A histidine partway along a helix marks this site on an actinomycete monooxygenase. Acidic side chains precede it, arginines follow it, and a second helix and nearby loops complete the surface. The binder is an antibody Fv. All structures and binding outcomes here are computed predictions, not measurements.

Target sequence: MSADQPGPASGGPATFVNSFTLRTSPEEFEDVFAHTARFMERQPGFLGYTLVRHLEKPHSYVNIARWSDVAAFRAAVGQTDFRPHAEALRAISTSSSNLYLERHSAIGEAR

Starting design: VH: QVQLVQSGAEVKKPGASVKVSCKAFGYILTTILIHWVRQAPGQGLEWVGWIRIDNGETNYAQKFQGRVTMTRDTSISTAYMELSRLRSDDTAVYYCARSMVYLLWFNIWGQGTMVTVSS VL: DIQMTQSPSSVSASVGDRVTIACRASESIKHYLNWYQQRPGKAPQLLIYAADALKSGVPSRFSGSGSGTDFTLTINSLQPEDFATYYCQQGYRTPFTFGGGTKLEIK

Computed backbone of the complex, before any changes:
Amino acid sequence: MSADQPGPASGGPATFVNSFTLRTSPEEFEDVFAHTARFMERQPGFLGYTLVRHLEKPHSYVNIARWSDVAAFRAAVGQTDFRPHAEALRAISTSSSNLYLERHSAIGEAR
Amino acid sequence: QVQLVQSGAEVKKPGASVKVSCKAFGYILTTILIHWVRQAPGQGLEWVGWIRIDNGETNYAQKFQGRVTMTRDTSISTAYMELSRLRSDDTAVYYCARSMVYLLWFNIWGQGTMVTVSS
Amino acid sequence: DIQMTQSPSSVSASVGDRVTIACRASESIKHYLNWYQQRPGKAPQLLIYAADALKSGVPSRFSGSGSGTDFTLTINSLQPEDFATYYCQQGYRTPFTFGGGTKLEIK
């Protein structure tokens, strides 16, 4: 009885937000994360990411990544070559992730 | 800050065995490999093998098969390398180093343990 | 076993120079190539992983390039603290072999 559920509407960018709590140093986490990000940068539909660290909690990080659509994100994380990255990140952190549809955005004017 | 601290220098006679320890401090992870790498005086680096900390699995360079045993004690965050039937050409500094199981670069090294084998 | 061949075995250079060190694998190791710096009397330290990624805290004057069998480490604007021996190492398949090392001497 399992039919494919419709995916999110095509044509809209998706934002992936993943919150990390580290089990290792920030420096080691950032190296492992950068290695994963280089894999993701080569994937079809990857638009960019920003990794942020909490101002006061040095072991609390958030990745904010943009994808052309949900299907592109799902294709990237479904690759066999992604598994070592996922396993490494799970070894050094716990995380909670969600996908969002982009609604509004703006770029401020620099002075 | 993760650190690896090794046991002190050893002087041994040919035919004896040596057991070097490598204790981890700081963030203790278990899905890791502890590698052993040696360096004879004035020489390059030679990989001896690894032990996987979460399950005790080992992998040894063929040159050391039958003479090396790697073990770990997770209760004290310590890995060990024992090398038996020592020869003078086993004289070297023995380093422990850590990698992730899934990403194989040695990003944390112990300070090294000098093992001298002489008659 | 995968053989790693480094060249040159030693090089002398002046502060401010650009130095390039080559590393060749006997078979393809894809991007699984790491570079280490070892100062006299010290343990090796990771500089570059995955052929071209700088470890956190490594100065930007260091760079790596290559894939497959041929790799290079480049030091731009050489500094006095860069006096050391440099090793490549393949992380592709056991045994994880090292190059023979390149000793960098400052004139």

Numbering is sequential along each chain. Binder residues are marked VH or VL, and other numbered residues belong to the target. Initially, VH Leu103 and Trp105 in CDR-H3 meet that histidine, His35, while VH Met100 and Tyr102 lie against the second helix. CDR-H1 covers the loop around Arg23. VH Arg98 forms a salt bridge with Glu28, as VL Asp52 does with Arg38.

Would swapping the starting design for the VL A53L mutant improve binding?

Result: Yes, an improvement is predicted, and the substitution is kept. Alanine at this CDR-L2 position only grazes Arg38, whereas leucine rests against both His35 and Arg38. The longer side chain probably helps by covering the histidine ring and the arginine's hydrocarbon stem. Nearby, VH Met100 gains Ala88, VH Leu103 loses Val32 and His35, and VL Tyr49 loses His35.

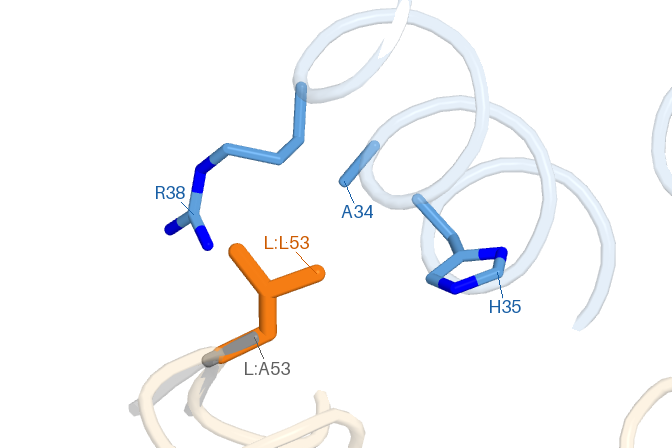
VL A53L is shown with the old side chain gray, the new one orange, and target residues Ala34, His35 and Arg38 blue. In every panel, a dashed line is a polar contact in that particular model; the description keeps to bonds found in a majority of the models.

Suppose the budget covers only mutants that improve binding. Does VH N107D qualify?

Result: It does not; predicted binding drops steeply. The CDR-H3 asparagine hydrogen-bonds to Glu28. Aspartate cannot be placed reliably, so its contacts are unknown, but replacing a hydrogen-bond donor with a negative charge beside glutamate is a plausible cause.

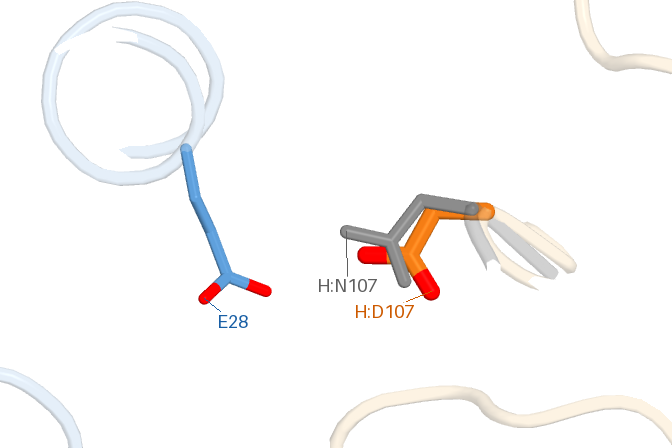
VH N107D is shown beside target Glu28.

What is the expected effect of VL L53I on complex formation?

Result: Complex formation is predicted to be strongly disfavoured. Isoleucine touches His35 and Arg38 just as leucine does, so the contacts do not explain the loss. Branching nearer the backbone may fit this spot poorly.

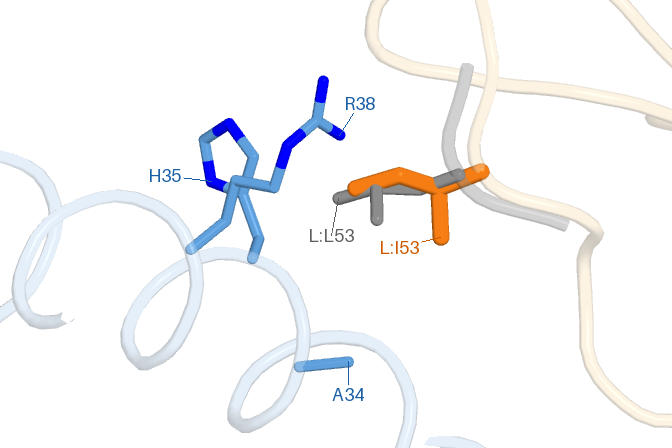
VL L53I is shown with target Ala34, His35 and Arg38.

How is binding affected by VH N107K?

Result: Very negatively, in the prediction. Lysine lies along Glu28 and forms a salt bridge with target Asp31, but gives up asparagine's hydrogen bond to Glu28. VH Leu29 also leaves Arg23, and VH Thr31 leaves Ala91. Since both charges fare badly, the position seems to prefer a compact, neutral donor.

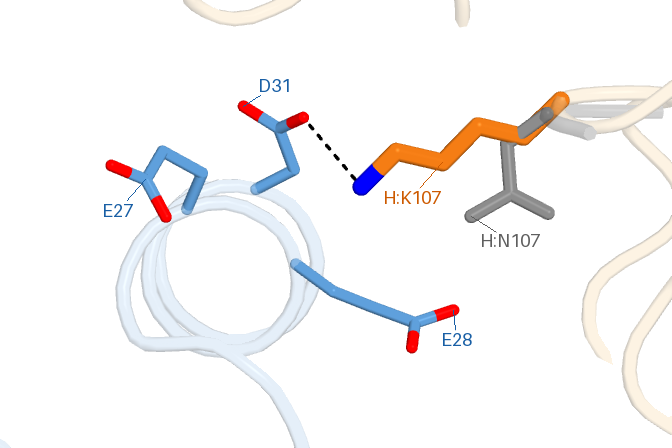
VH N107K is shown with target Glu27, Glu28 and Asp31.

Would the VH M100L mutant improve on the best design so far?

Result: Yes, it is a predicted improvement and is carried forward. Methionine in CDR-H3 contacts Ala88 and Ile92. Leucine keeps only Ile92, while VH Leu103 regains Val32. A shorter, less flexible hydrophobic side chain may seat the loop better against the two helices.

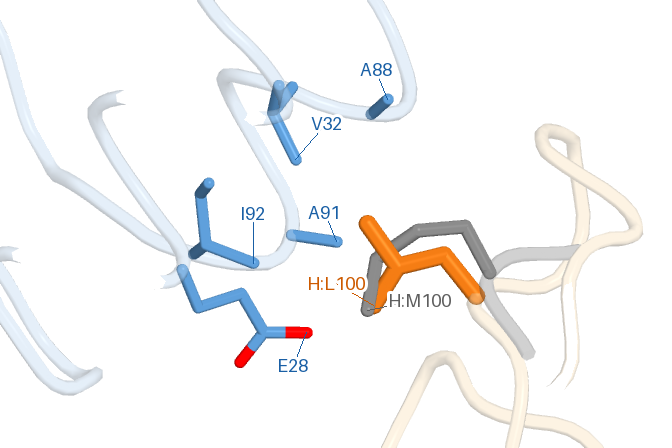
VH M100L is shown among target Glu28, Val32, Ala88, Ala91 and Ile92.

If only gains in binding are worth paying for, does VL S56D qualify?

Result: No, computed binding goes down. The CDR-L2 serine hydrogen-bonds to the Glu27 backbone and to target Asp31. Aspartate still touches Glu27, but keeps only the bond from its own backbone to target Asp31, and brings negative charge near Glu27 and Glu30. Repulsion and lost bonds probably outweigh the new contact of VH Trp105 with Val32 and a new hydrogen bond from VL Tyr49 to target Asp31.

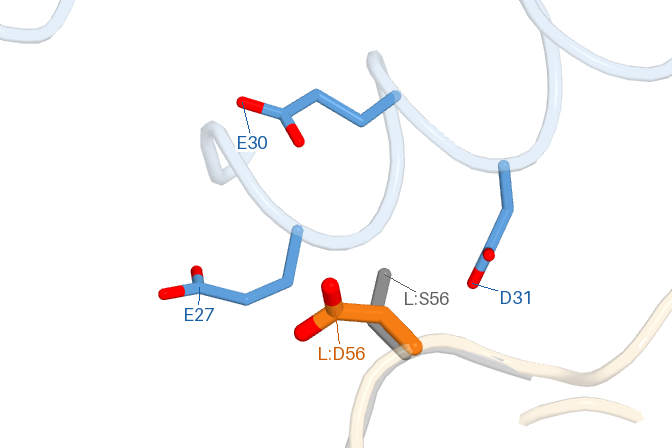
VL S56D is shown with target Glu27, Glu30 and Asp31.

What should VH W105M together with VL H31D do to complex formation?

Result: Complex formation is predicted to be favoured, and both substitutions are kept. In CDR-L1, histidine only brushes His35 and Arg38, whereas aspartate forms a salt bridge with Arg38. In CDR-H3, tryptophan's packing against His35 gives way to a methionine that skims target Asp31 and Val32. VH Leu103 shifts from Ala88 to His35, and VH Tyr102 picks up Ala88. Charge pairing and repacking could each help, but this mutant cannot separate them.

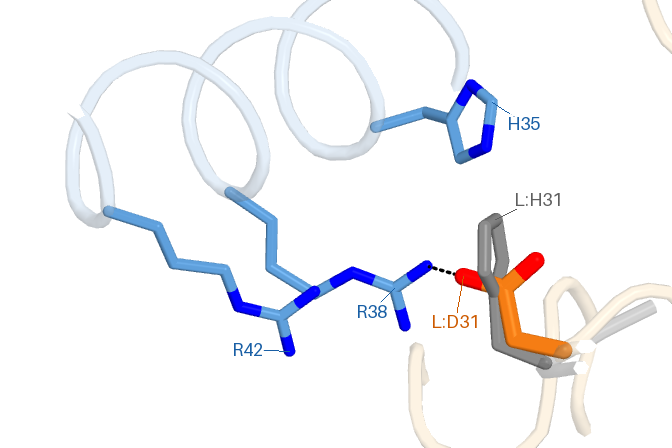
VL H31D is shown with target His35, Arg38 and Arg42.

How does binding respond to VH Y102I?

Result: It is predicted to weaken greatly. The CDR-H3 tyrosine spans Pro84, Glu87 and Ala88. Isoleucine misses Glu87, and VH Leu29 loses a contact with Ile92. A flat ring probably covers this helical surface better than a short, branched side chain.

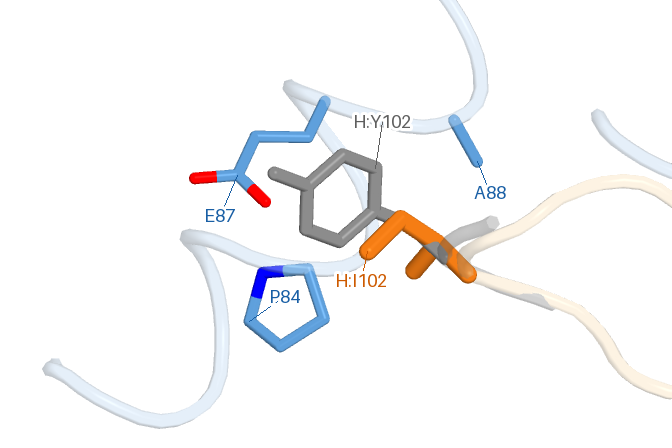
VH Y102I is shown against target Pro84, Glu87 and Ala88.

Would exchanging the best design so far for the VH R52K mutant be a step up?

Result: No, the prediction is a lateral change, and arginine stays. Neither side chain at this CDR-H2 position touches the target consistently, and both are positive, which may explain the indifference. VL Ser56 gains hydrogen bonds to the Glu27 backbone and target Asp31 without evident benefit.

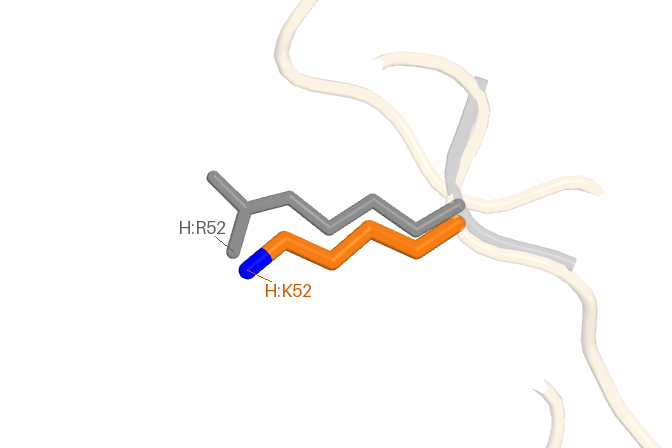
VH R52K is shown with no target residue close enough to draw.

With funds for improved binders alone, does VH L29T plus VH L100I make the cut?

Result: It does not; modelled binding falls sharply. In CDR-H1, threonine loses leucine's hold on Arg23 and Ile92, and VH Tyr27 parts from Arg23 and His59. The isoleucine keeps Ile92 and adds Glu28 and Ala88, while VL Asp31 gains a salt bridge to Arg42 and VL Ser56 a hydrogen bond to target Asp31. Loosening CDR-H1 may outweigh those gains, although neither substitution is tested alone.

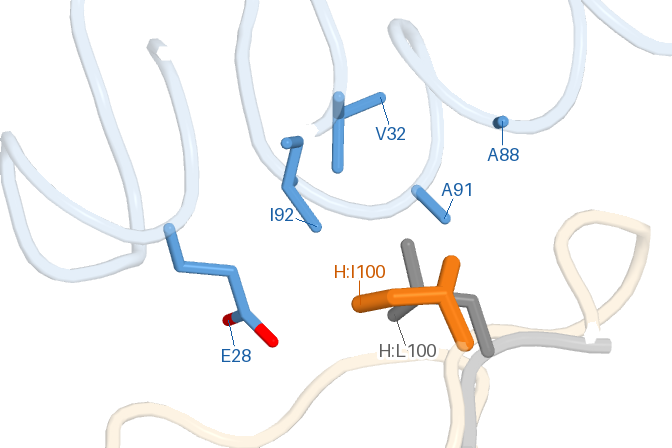
VH L100I is shown among target Glu28, Val32, Ala88, Ala91 and Ile92.

What do you predict for complex formation with VH I32V?

Result: It is predicted to be essentially unaffected, so isoleucine remains. Neither residue at this CDR-H1 position makes lasting contact with the target, so removing a methyl group presumably matters little.

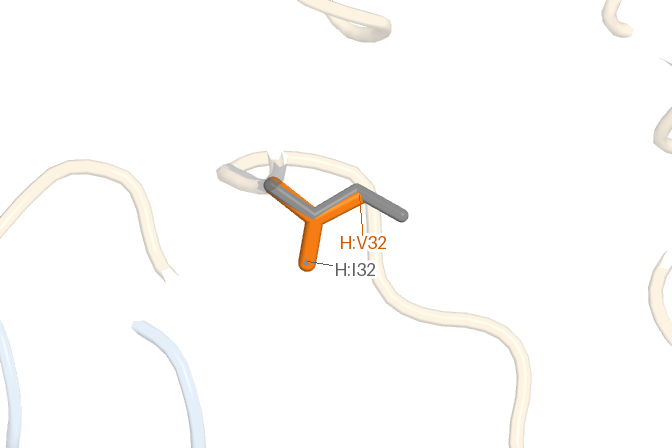
VH I32V is shown with no target residue within drawing distance.

How is binding affected by VH L103Y?

Result: The predicted effect is strongly negative. Leucine sits against Val32 and His35. Tyrosine keeps both, reaches His85 and Ala88, and hydrogen-bonds to Thr36 and His85. VH Leu100 gains Ala88, and VL Tyr49 and VL Ala50 gain His35, but VH Tyr102 loses Ala88 and VL Ser56 loses Glu27. Added contacts need not mean a better fit: the bulky ring may wedge between the helices and displace its neighbours.

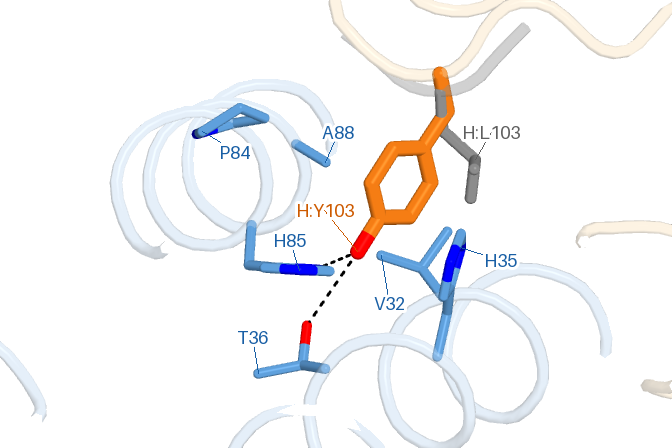
VH L103Y is shown with target Val32, His35, Thr36, Pro84, His85 and Ala88.

Would adopting VH Y27Q with VH Y102H improve the best design so far?

Result: No, it is computed to be a sideways move, and both tyrosines stay. In CDR-H1, glutamine retains packing with Arg23 and Thr24 and the hydrogen bond to His59, trading packing against Ser25 and His59 for a bond to the Ser25 backbone. Histidine, like tyrosine, covers Pro84, Glu87 and Ala88. That fits a preference for a ring, though the substitutions could be offsetting each other.

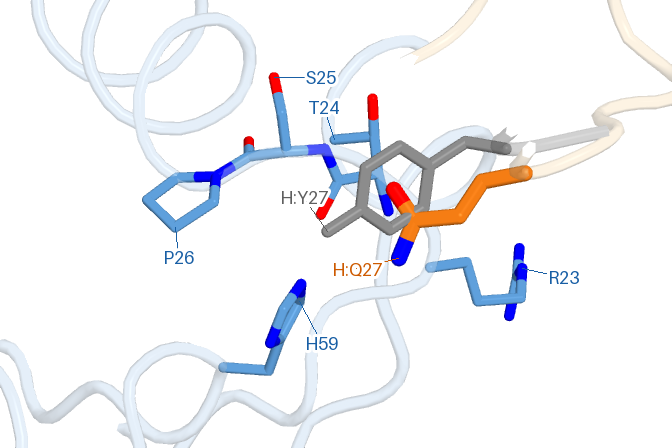
VH Y27Q is shown with target Arg23, Thr24, Ser25, Pro26 and His59.

Does VH L29F combined with VH L103Q qualify for a budget reserved for stronger binders?

Result: No, expected binding is far lower. Phenylalanine does not maintain leucine's contacts with Arg23 and Ile92, and VH Tyr27 lifts away from Arg23, Thr24 and Ser25. Glutamine still meets Val32 and His35 and adds a hydrogen bond to His35. VL Ala50 gains His35, and VL Ser56 a bond to target Asp31. A disturbed CDR-H1, a polar amide beside Val32, or both could be responsible.

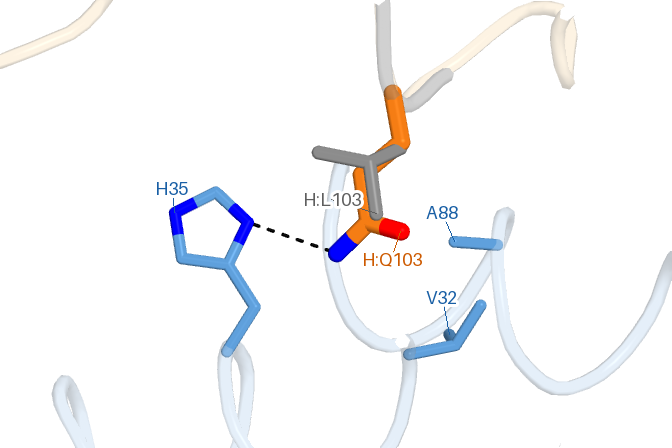
VH L103Q is shown with target Val32, His35 and Ala88.

What outcome should VH L103I have for complex formation?

Result: Complex formation is predicted to be disfavoured. Isoleucine keeps His35 but loses Val32. Because it matches leucine in size and is similarly hydrophobic, shape is the likely cause.

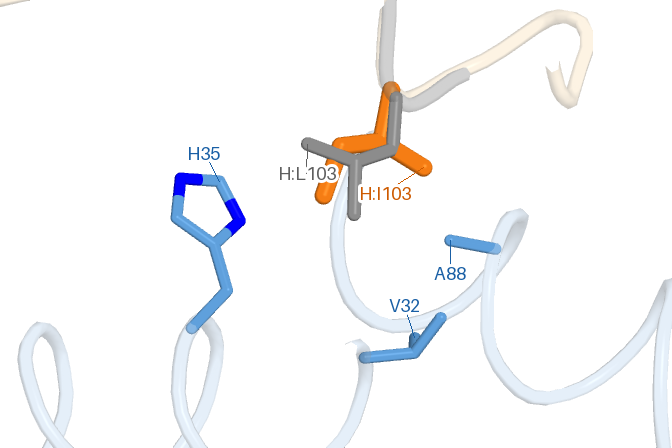
VH L103I is shown beside target Val32, His35 and Ala88.

How does binding change with VH L103T and VL L54N together?

Result: It is predicted to become much weaker. Threonine loses leucine's packing against Val32 and His35, merely grazing His35 and Ala88. At the CDR-L2 position, leucine and asparagine alike scarcely reach target Asp31. VL Tyr49 and VL Ala50 gain His35, while VH Leu29 loses Ile92. The lost CDR-H3 packing is a plausible cause, but the VL substitution may contribute.

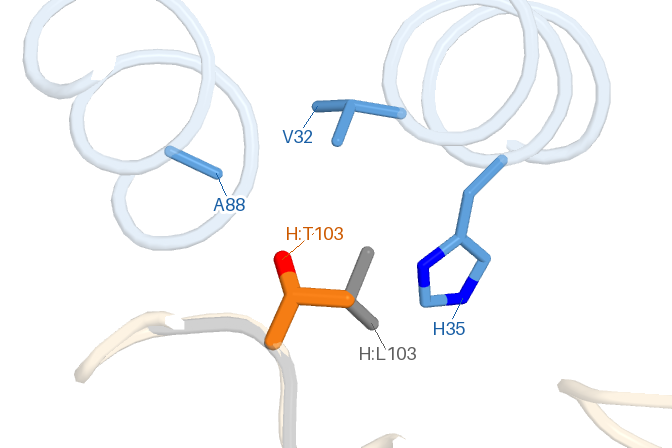
VH L103T is shown near target Val32, His35 and Ala88.

The best design overall carries VH M100L, VH W105M, VL H31D and VL A53L. It is predicted to bind far better than the starting design, and its interface is modelled with confidence.

Final design: VH: QVQLVQSGAEVKKPGASVKVSCKAFGYILTTILIHWVRQAPGQGLEWVGWIRIDNGETNYAQKFQGRVTMTRDTSISTAYMELSRLRSDDTAVYYCARSLVYLLMFNIWGQGTMVTVSS VL: DIQMTQSPSSVSASVGDRVTIACRASESIKDYLNWYQQRPGKAPQLLIYAADLLKSGVPSRFSGSGSGTDFTLTINSLQPEDFATYYCQQGYRTPFTFGGGTKLEIK

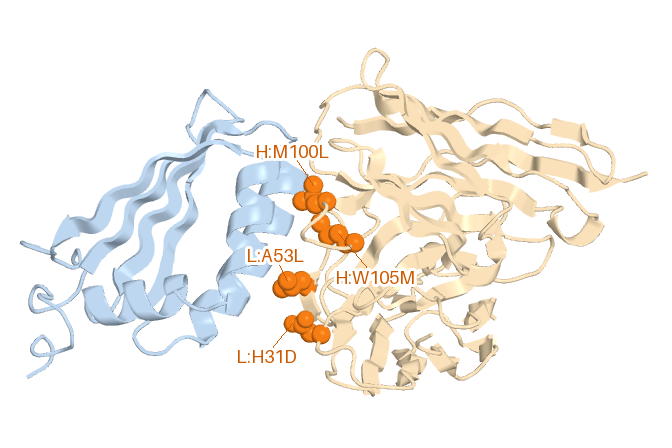
The final complex is shown with the target pale blue, the binder pale orange, and side chains that differ from the start as orange spheres.

For this target, the predictions favour closely fitted hydrophobic side chains with matched polar groups around them. Leucine is preferred at VH 103 against Val32 and His35, at VL 53 against His35 and Arg38, and at VH 100 against Ile92. A ring at VH 102 appears to suit Pro84, Glu87 and Ala88. VH Leu29 links Arg23 and Ile92, while tyrosine, or possibly glutamine, at VH 27 holds the neighbouring loops. Arg38 is met by aspartates at VL 31 and VL 52, the former tested only alongside methionine at VH 105. Glu28 pairs with VH Arg98 and the neutral VH Asn107, and VL Ser56 suits target Glu27 and Asp31.

The predictions argue against either charge at VH 107, negative charge at VL 56, isoleucine at VL 53, VH 102 or VH 103, and a bulky ring at VH 103. Replacing VH Leu29 also looks risky, although that evidence comes only from paired substitutions.